# Residue replacements in a minibinder against an HNH nuclease domain-containing protein

Target sequence: MEKHTKVYTEYFPSHSGFYHCEICHCQATEIHHIIRRSEFGSKTKDQQDKIENLIALCRTCHEKAHANIFTKEFLTETHQKTMKIYES

Starting binder, 64 residues: NKEIKRVKRKIKKKKDKAYDAMDESENAYDAGDYDRAERARERVSELFEEVGELLNLLEKLEKQ

Here is the predicted structure of the unmutated complex.
Amino acid sequence: MEKHTKVYTEYFPSHSGFYHCEICHCQATEIHHIIRRSEFGSKTKDQQDKIENLIALCRTCHEKAHANIFTKEFLTETHQKTMKIYES
Amino acid sequence: NKEIKRVKRKIKKKKDKAYDAMDESENAYDAGDYDRAERARERVSELFEEVGELLNLLEKLEKQ
Repeated sequence: MEKHTKVYTEYFPSHSGFYHCEICHCQATEIHHIIRRSEFGSKTKDQQDKIENLIALCRTCHEKAHANIFTKEFLTETHQKTMKIYES
Repeated sequence: NKEIKRVKRKIKKKKDKAYDAMDESENAYDAGDYDRAERARERVSELFEEVGELLNLLEKLEKQ
């Protein structure tokens, strides 16, 4: 299991053994970096695998994020809502 | 505070309903009932929006 996937799953324990896409709520297939690892500078490199930068996505939404149909701003706002809901 | 407790209970009930709808969506998808799966996902989205609104209300109540 990749390091960033462990970060996500330890922060958000699954409800029924499944992780759900934060956008469409079907089963997630990927833990996606909102800001890609190559976009971090030397001063912010340690932030790439923090929970604030990791969003669970299904295959379709992951493809839309790669195509910039879902922007980084949208992904960040969506994930902030998810964090508020799960932490409540 | 009674109102804060009531809002927290509403949040919990809506989150539980959203998780149930997530389970329903997965079961429907596995059974090939894609219309039912989509309707269940729409309920999840609506319930989480309501939870977000209640979280905003709770924040205001706790700052009084």

The site on the target, an HNH nuclease domain-containing protein, combined a loop region running from H15 to Q27 with a helix near the C-terminus. Binder helix 1 lay against target H15, S16, F18 and H20 and also reached target I85 and S88. Binder helix 2 covered target H25 and C26, the helical K84 and I85, and S88 just beyond them.

All structures and outcomes here were computational predictions, untested by experiment. Each mutant carried replacements in the binder and was compared with the template, the best design up to that point.

## 1. K15->R

K15, in helix 1, rested on target I85 and hydrogen-bonded to target S88 and the backbones of both residues. The mutant underperformed in silico. It could not be placed reliably, perhaps because arginine's broad tip fitted poorly among those hydrogen-bond partners.

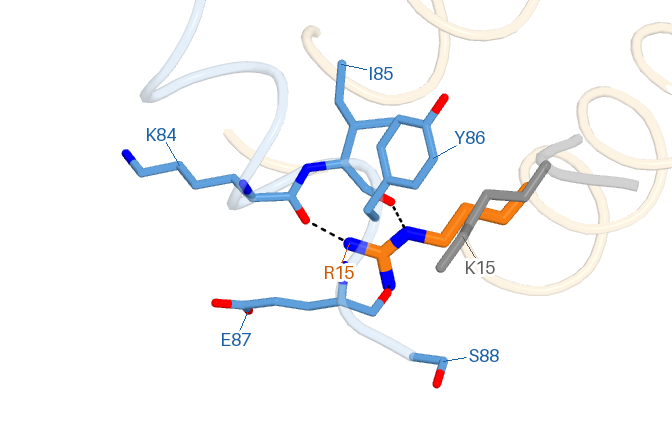
K15->R, with the old side chain in gray, the new one in orange, and target K84 through S88 in blue. Only one of the repeated predictions is pictured each time, with dashes for its possible hydrogen bonds; some don't hold up in repeat predictions, and the text doesn't count them.

## 2. S45->H and F48->V

In helix 2, S45 grazed target H25, while F48 lay against target H25 and I85. The modelled interface deteriorated, leaving no dependable pose. Valine may have been too short to span those residues, although the histidine could also have contributed.

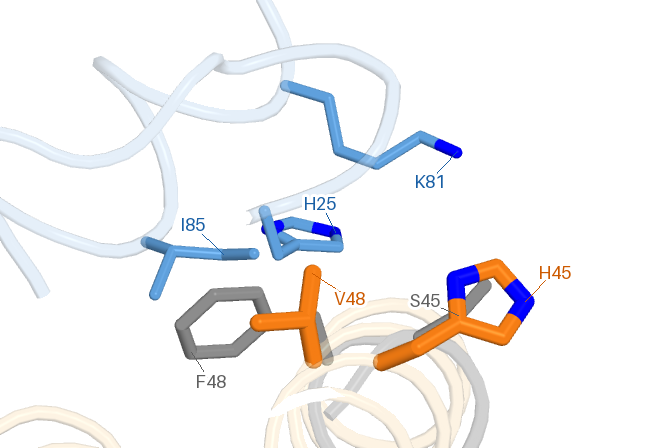
F48->V and S45->H with target H25, K81 and I85.

## 3. I11->R

I11, in helix 1, made only glancing contact with target S88. Arginine underperformed in silico, and the binder's position became uncertain. So marginal a contact did not explain the result.

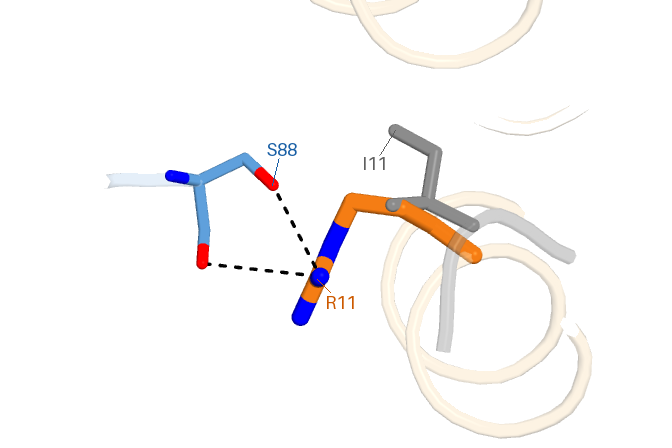
I11->R beside target S88.

## 4. F48->W

F48, the bridge between target H25 and I85, was replaced alone. With tryptophan the modelled interface deteriorated. No trustworthy pose emerged, possibly because the larger ring lacked room.

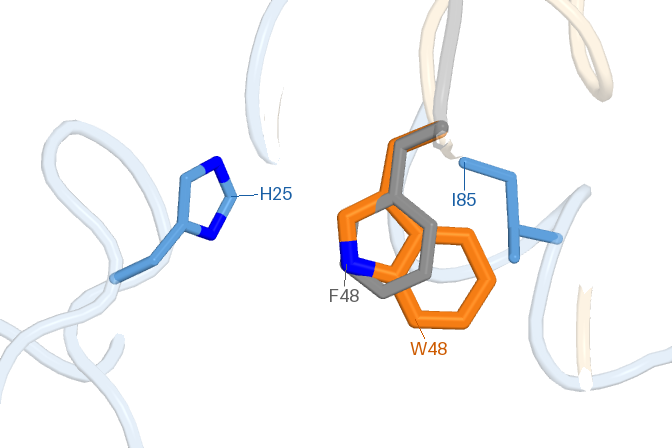
F48->W with target H25 and I85.

## 5. V44->Q

V44, in helix 2, sat against target H25. This mutant underperformed the template in silico and had no convincing placement. A compact nonpolar group probably suited the histidine ring better than a longer amide.

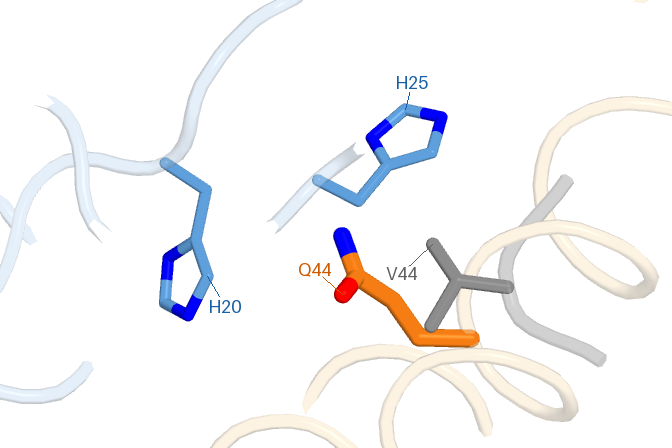
V44->Q near target H20 and H25.

## 6. K15->H and R41->K

K15 hydrogen-bonded to target I85 and S88, and R41 in helix 2 leaned on target H25 and C26. The modelled interface deteriorated. New contacts could not be assigned, but either shorter side chain may have failed to reach its partners.

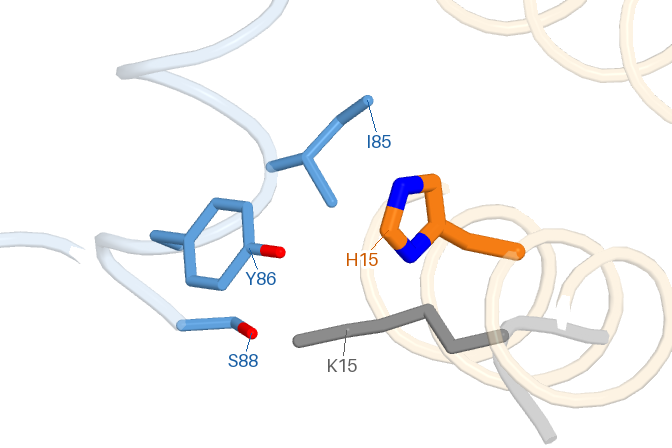
K15->H with target I85, Y86 and S88.

## 7. M22->H and E26->N

In helix 1, M22 touched target H20, while E26 lay on target F18 and hydrogen-bonded to target H20. The pair underperformed in silico, with no reliable pose. Loss of nonpolar surface against these rings was one possible cause.

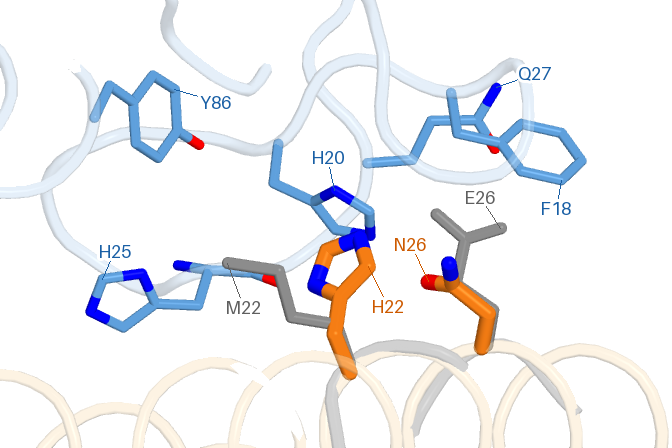
M22->H and E26->N, overlaid on the template's pose, near target F18, H20 and Q27.

## 8. M22->Y and E26->F

The same neighbours of target H20 and F18 were made aromatic. The modelled interface deteriorated, and the docking was uncertain. Bulky, rigid rings may have fitted poorly at one or both positions.

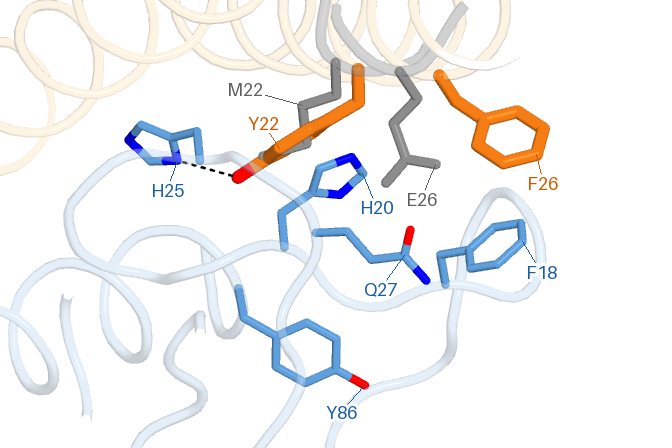
E26->F and M22->Y near target F18, H20 and Q27.

## 9. M22->S and D23->H

M22 contacted target H20, and its neighbour D23 hydrogen-bonded to target S16. In silico, the mutant underperformed. It lacked a credible pose; lost methionine packing or a lost aspartate hydrogen bond could have been responsible.

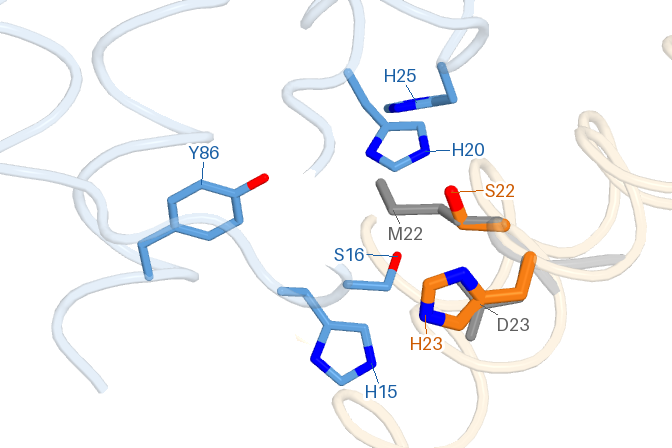
M22->S and D23->H, overlaid on the template's pose, near target H15, S16 and H20.

## 10. E26->M

E26, which touched target F18 and hydrogen-bonded to target H20, was now replaced alone. The mutant outperformed the starting design in silico and became the template. M26 packed against target F18 and Q27, and binder D23 gained contact with target H15. A flexible nonpolar chain beside the phenyl ring apparently outweighed the lost hydrogen bond.

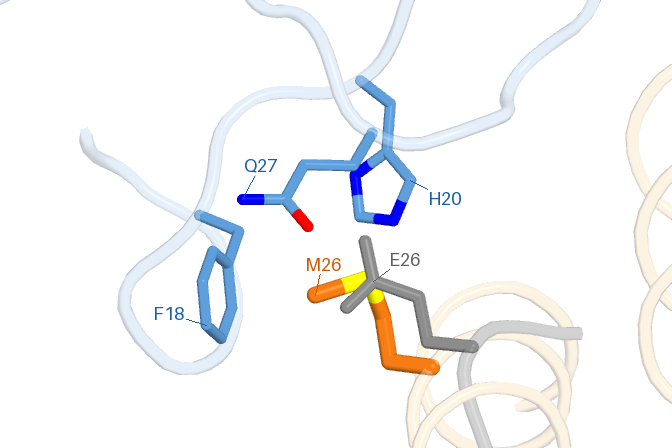
E26->M with target F18, H20 and Q27.

## 11. K8->I and M26->I

K8, in helix 1, had no consistent target contact, whereas M26 met target F18 and Q27. The modelled interface deteriorated, with no secure placement. Branched isoleucine may have lacked methionine's reach, though an effect of K8->I could not be excluded.

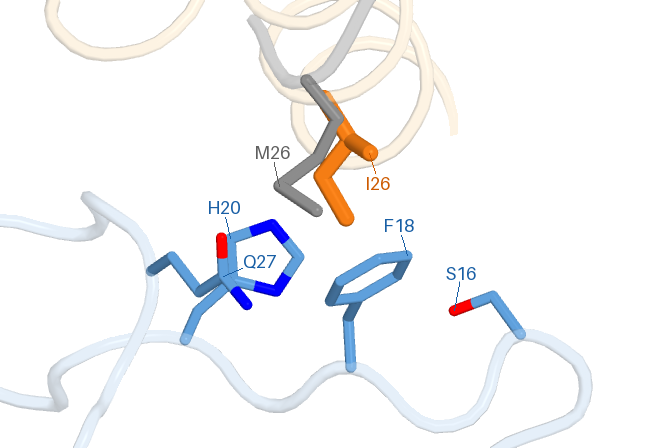
M26->I with target S16, F18, H20 and Q27.

## 12. E49->A

E49, in helix 2, made no lasting contact with the target. The modelled interface was essentially unchanged, so the template was kept. Alanine found no partner either, suggesting that this position mattered little.

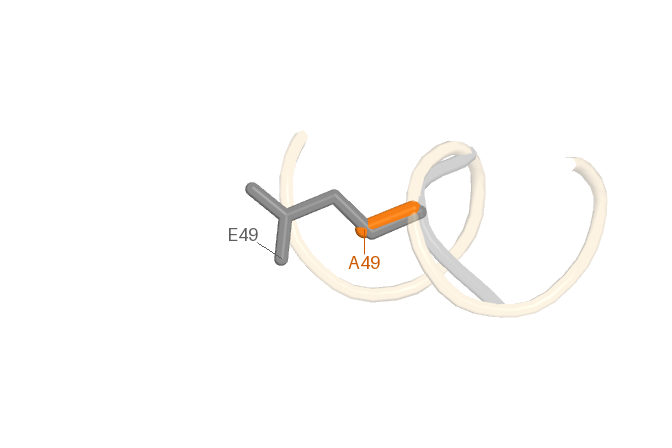
E49->A, with no target residue close enough to draw.

## 13. Y19->F and D30->F

In helix 1, Y19 met target H15 through packing and a backbone hydrogen bond, while D30 had no regular partner. The modelled interface improved greatly, and both replacements entered the template.

F19 lay against target H15 and Y86, and F30 against target F18. Binder D23 lost its contacts with target H15 but gained a hydrogen bond to the target S16 backbone. Added aromatic packing was the likely reason, though neither replacement was tested alone.

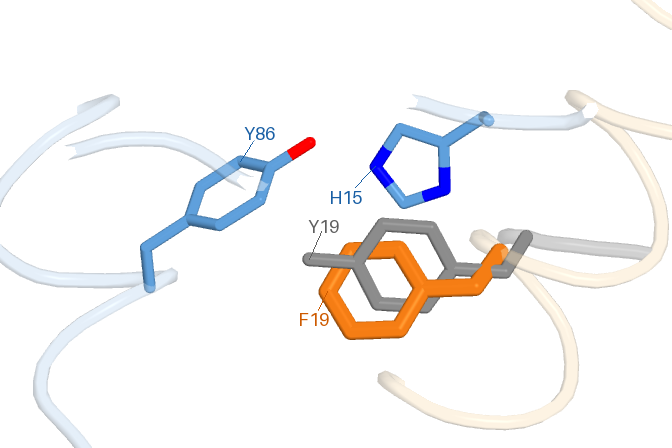
Y19->F with target H15 and Y86.

## 14. N27->S and V51->E

N27 in helix 1 brushed target S16, and V51 in helix 2 rested on target I85. The mutant underperformed by a wide margin in silico and could not be positioned reliably. A carboxylate against isoleucine was plausibly costly, but the serine's share was unknown.

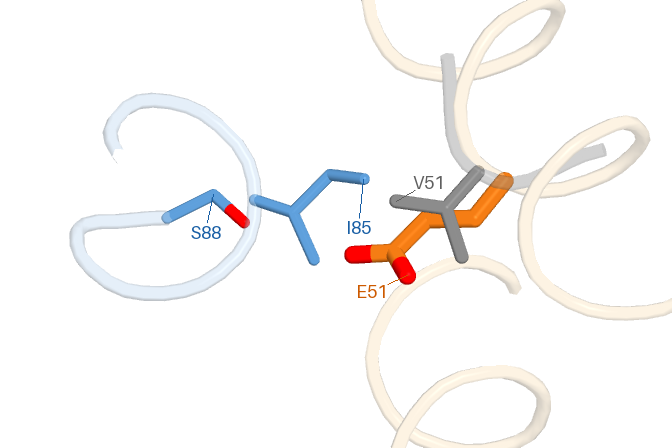
V51->E, overlaid on the template's pose, with target I85 and S88.

## 15. K5->R and G52->I

Neither K5 in helix 1 nor G52 in helix 2 touched the target consistently. This mutant outperformed the template in silico and replaced it, carrying both changes forward.

I52 packed against target K81 and I85, while R5 remained without a partner. Binder N56 gained a hydrogen bond to target K84, and binder L55 lost contact with target I85. Isoleucine may have filled space left by glycine, although its effect was not isolated.

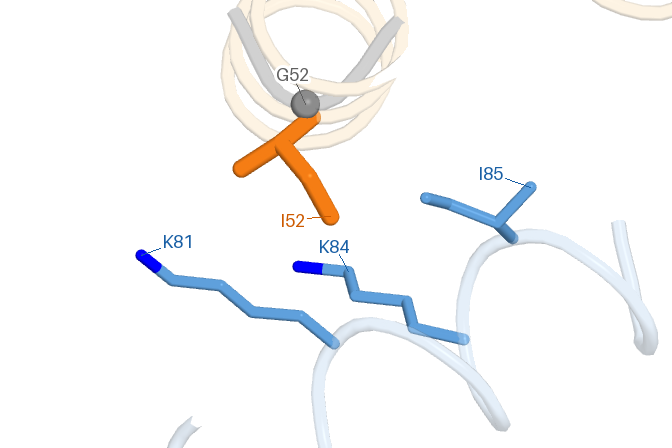
G52->I with target K81, K84 and I85.

## 16. F48->N

F48 still spanned target H25 and I85. With asparagine, the modelled interface deteriorated sharply. N48 kept only target I85, and although binder S45 gained a hydrogen bond to target H25, binder F19 lost target H15 and Y86, and binder M22 lost target H15. The phenyl ring thus seemed to support helix 1 packing too.

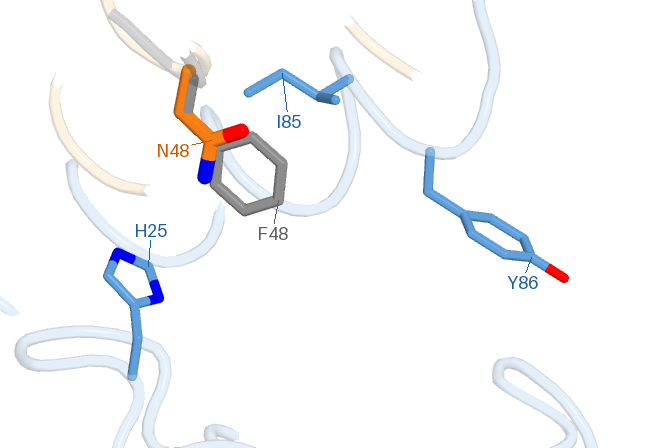
F48->N with target H25, I85 and Y86.

## 17. S25->N and V51->M

Binder S25, in helix 1, skimmed target H20 and H25, and V51 touched target I85. The mutant performed on a par with the template in silico and was not adopted.

N25 hydrogen-bonded to target H20, and M51 retained target I85. Binder K15 shifted some contacts from target I85 and S88 to target Y86, binder R41 bonded to the target C24 backbone, and binder L55 left target S88. Gains and losses appeared to cancel.

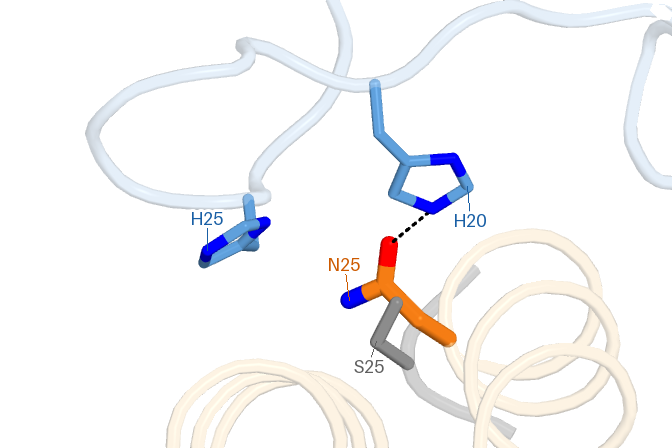
S25->N with target H20 and H25.

## 18. L55->D

L55, in helix 2, lay against target K84 and S88. Aspartate underperformed heavily in silico. It still touched target K84 and hydrogen-bonded to target S88, but binder K15 and V51 stopped packing against target I85, and K15 lost a hydrogen bond to target S88. The short, charged group probably disturbed this cluster.

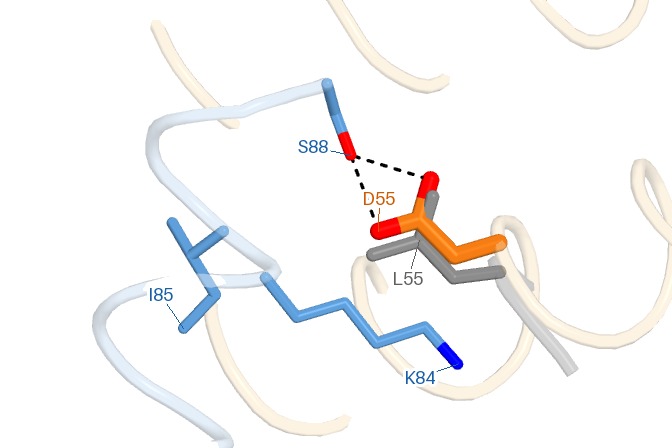
L55->D with target K84, I85 and S88.

## 19. I52->R

I52 sat against target K81 and I85. The modelled interface deteriorated severely. R52 kept both contacts but brought its positive charge close to target K81, making repulsion a likely cause; binder M22 also lost target H15.

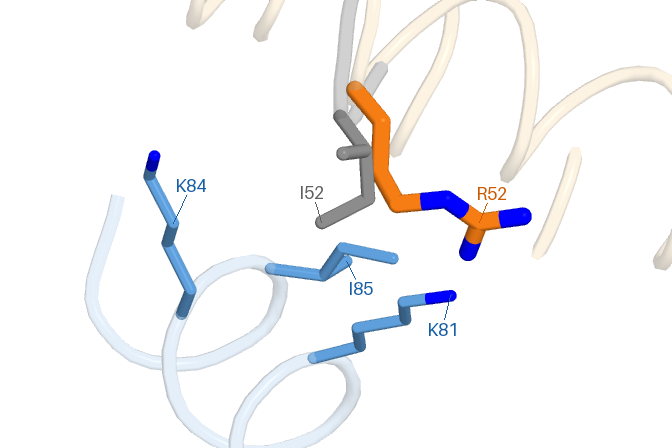
I52->R with target K81, K84 and I85.

## The final design and what the target favored

Mutant 15 was the best overall: NKEIRRVKRKIKKKKDKAFDAMDESMNAYFAGDYDRAERARERVSELFEEVIELLNLLEKLEKQ

It carried K5->R, Y19->F, E26->M, D30->F and G52->I and far outperformed the start in silico. Its confidently predicted interface also included a salt bridge from binder E59 to target K84.

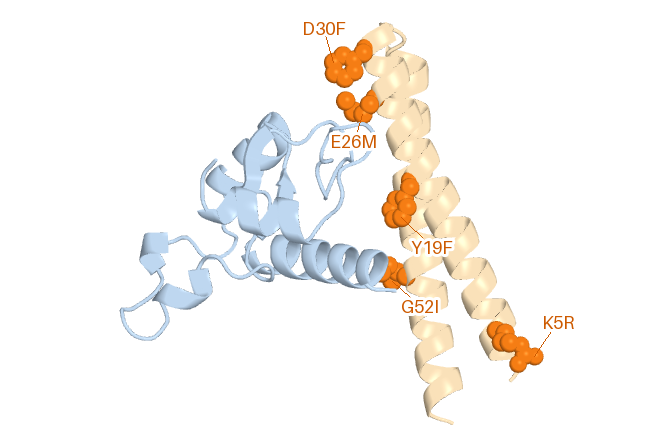
The final complex, with the target in pale blue, the binder in pale orange and side chains changed from the start as orange spheres.

Along binder helix 1, the predictions favored nonpolar side chains against the target's rings: F19 on target H15 and Y86, flexible M22 and M26 around target H20, and M26 and F30 on target F18. Binder K15 supplied hydrogen bonds to target I85 and S88, and binder D23 to target S16.

Along helix 2, they favored phenylalanine at 48, between target H25 and I85, over every alternative tried. Binder R41 and V44 covered target H25, nonpolar residues at 51, 52 and 55 lined the target helix, and polar N56 and E59 met target K84. The predictions argued against resizing F48, swapping K15 for arginine or V44 for glutamine, and placing charge in the nonpolar strip, whether acidic near target I85 or basic beside target K81.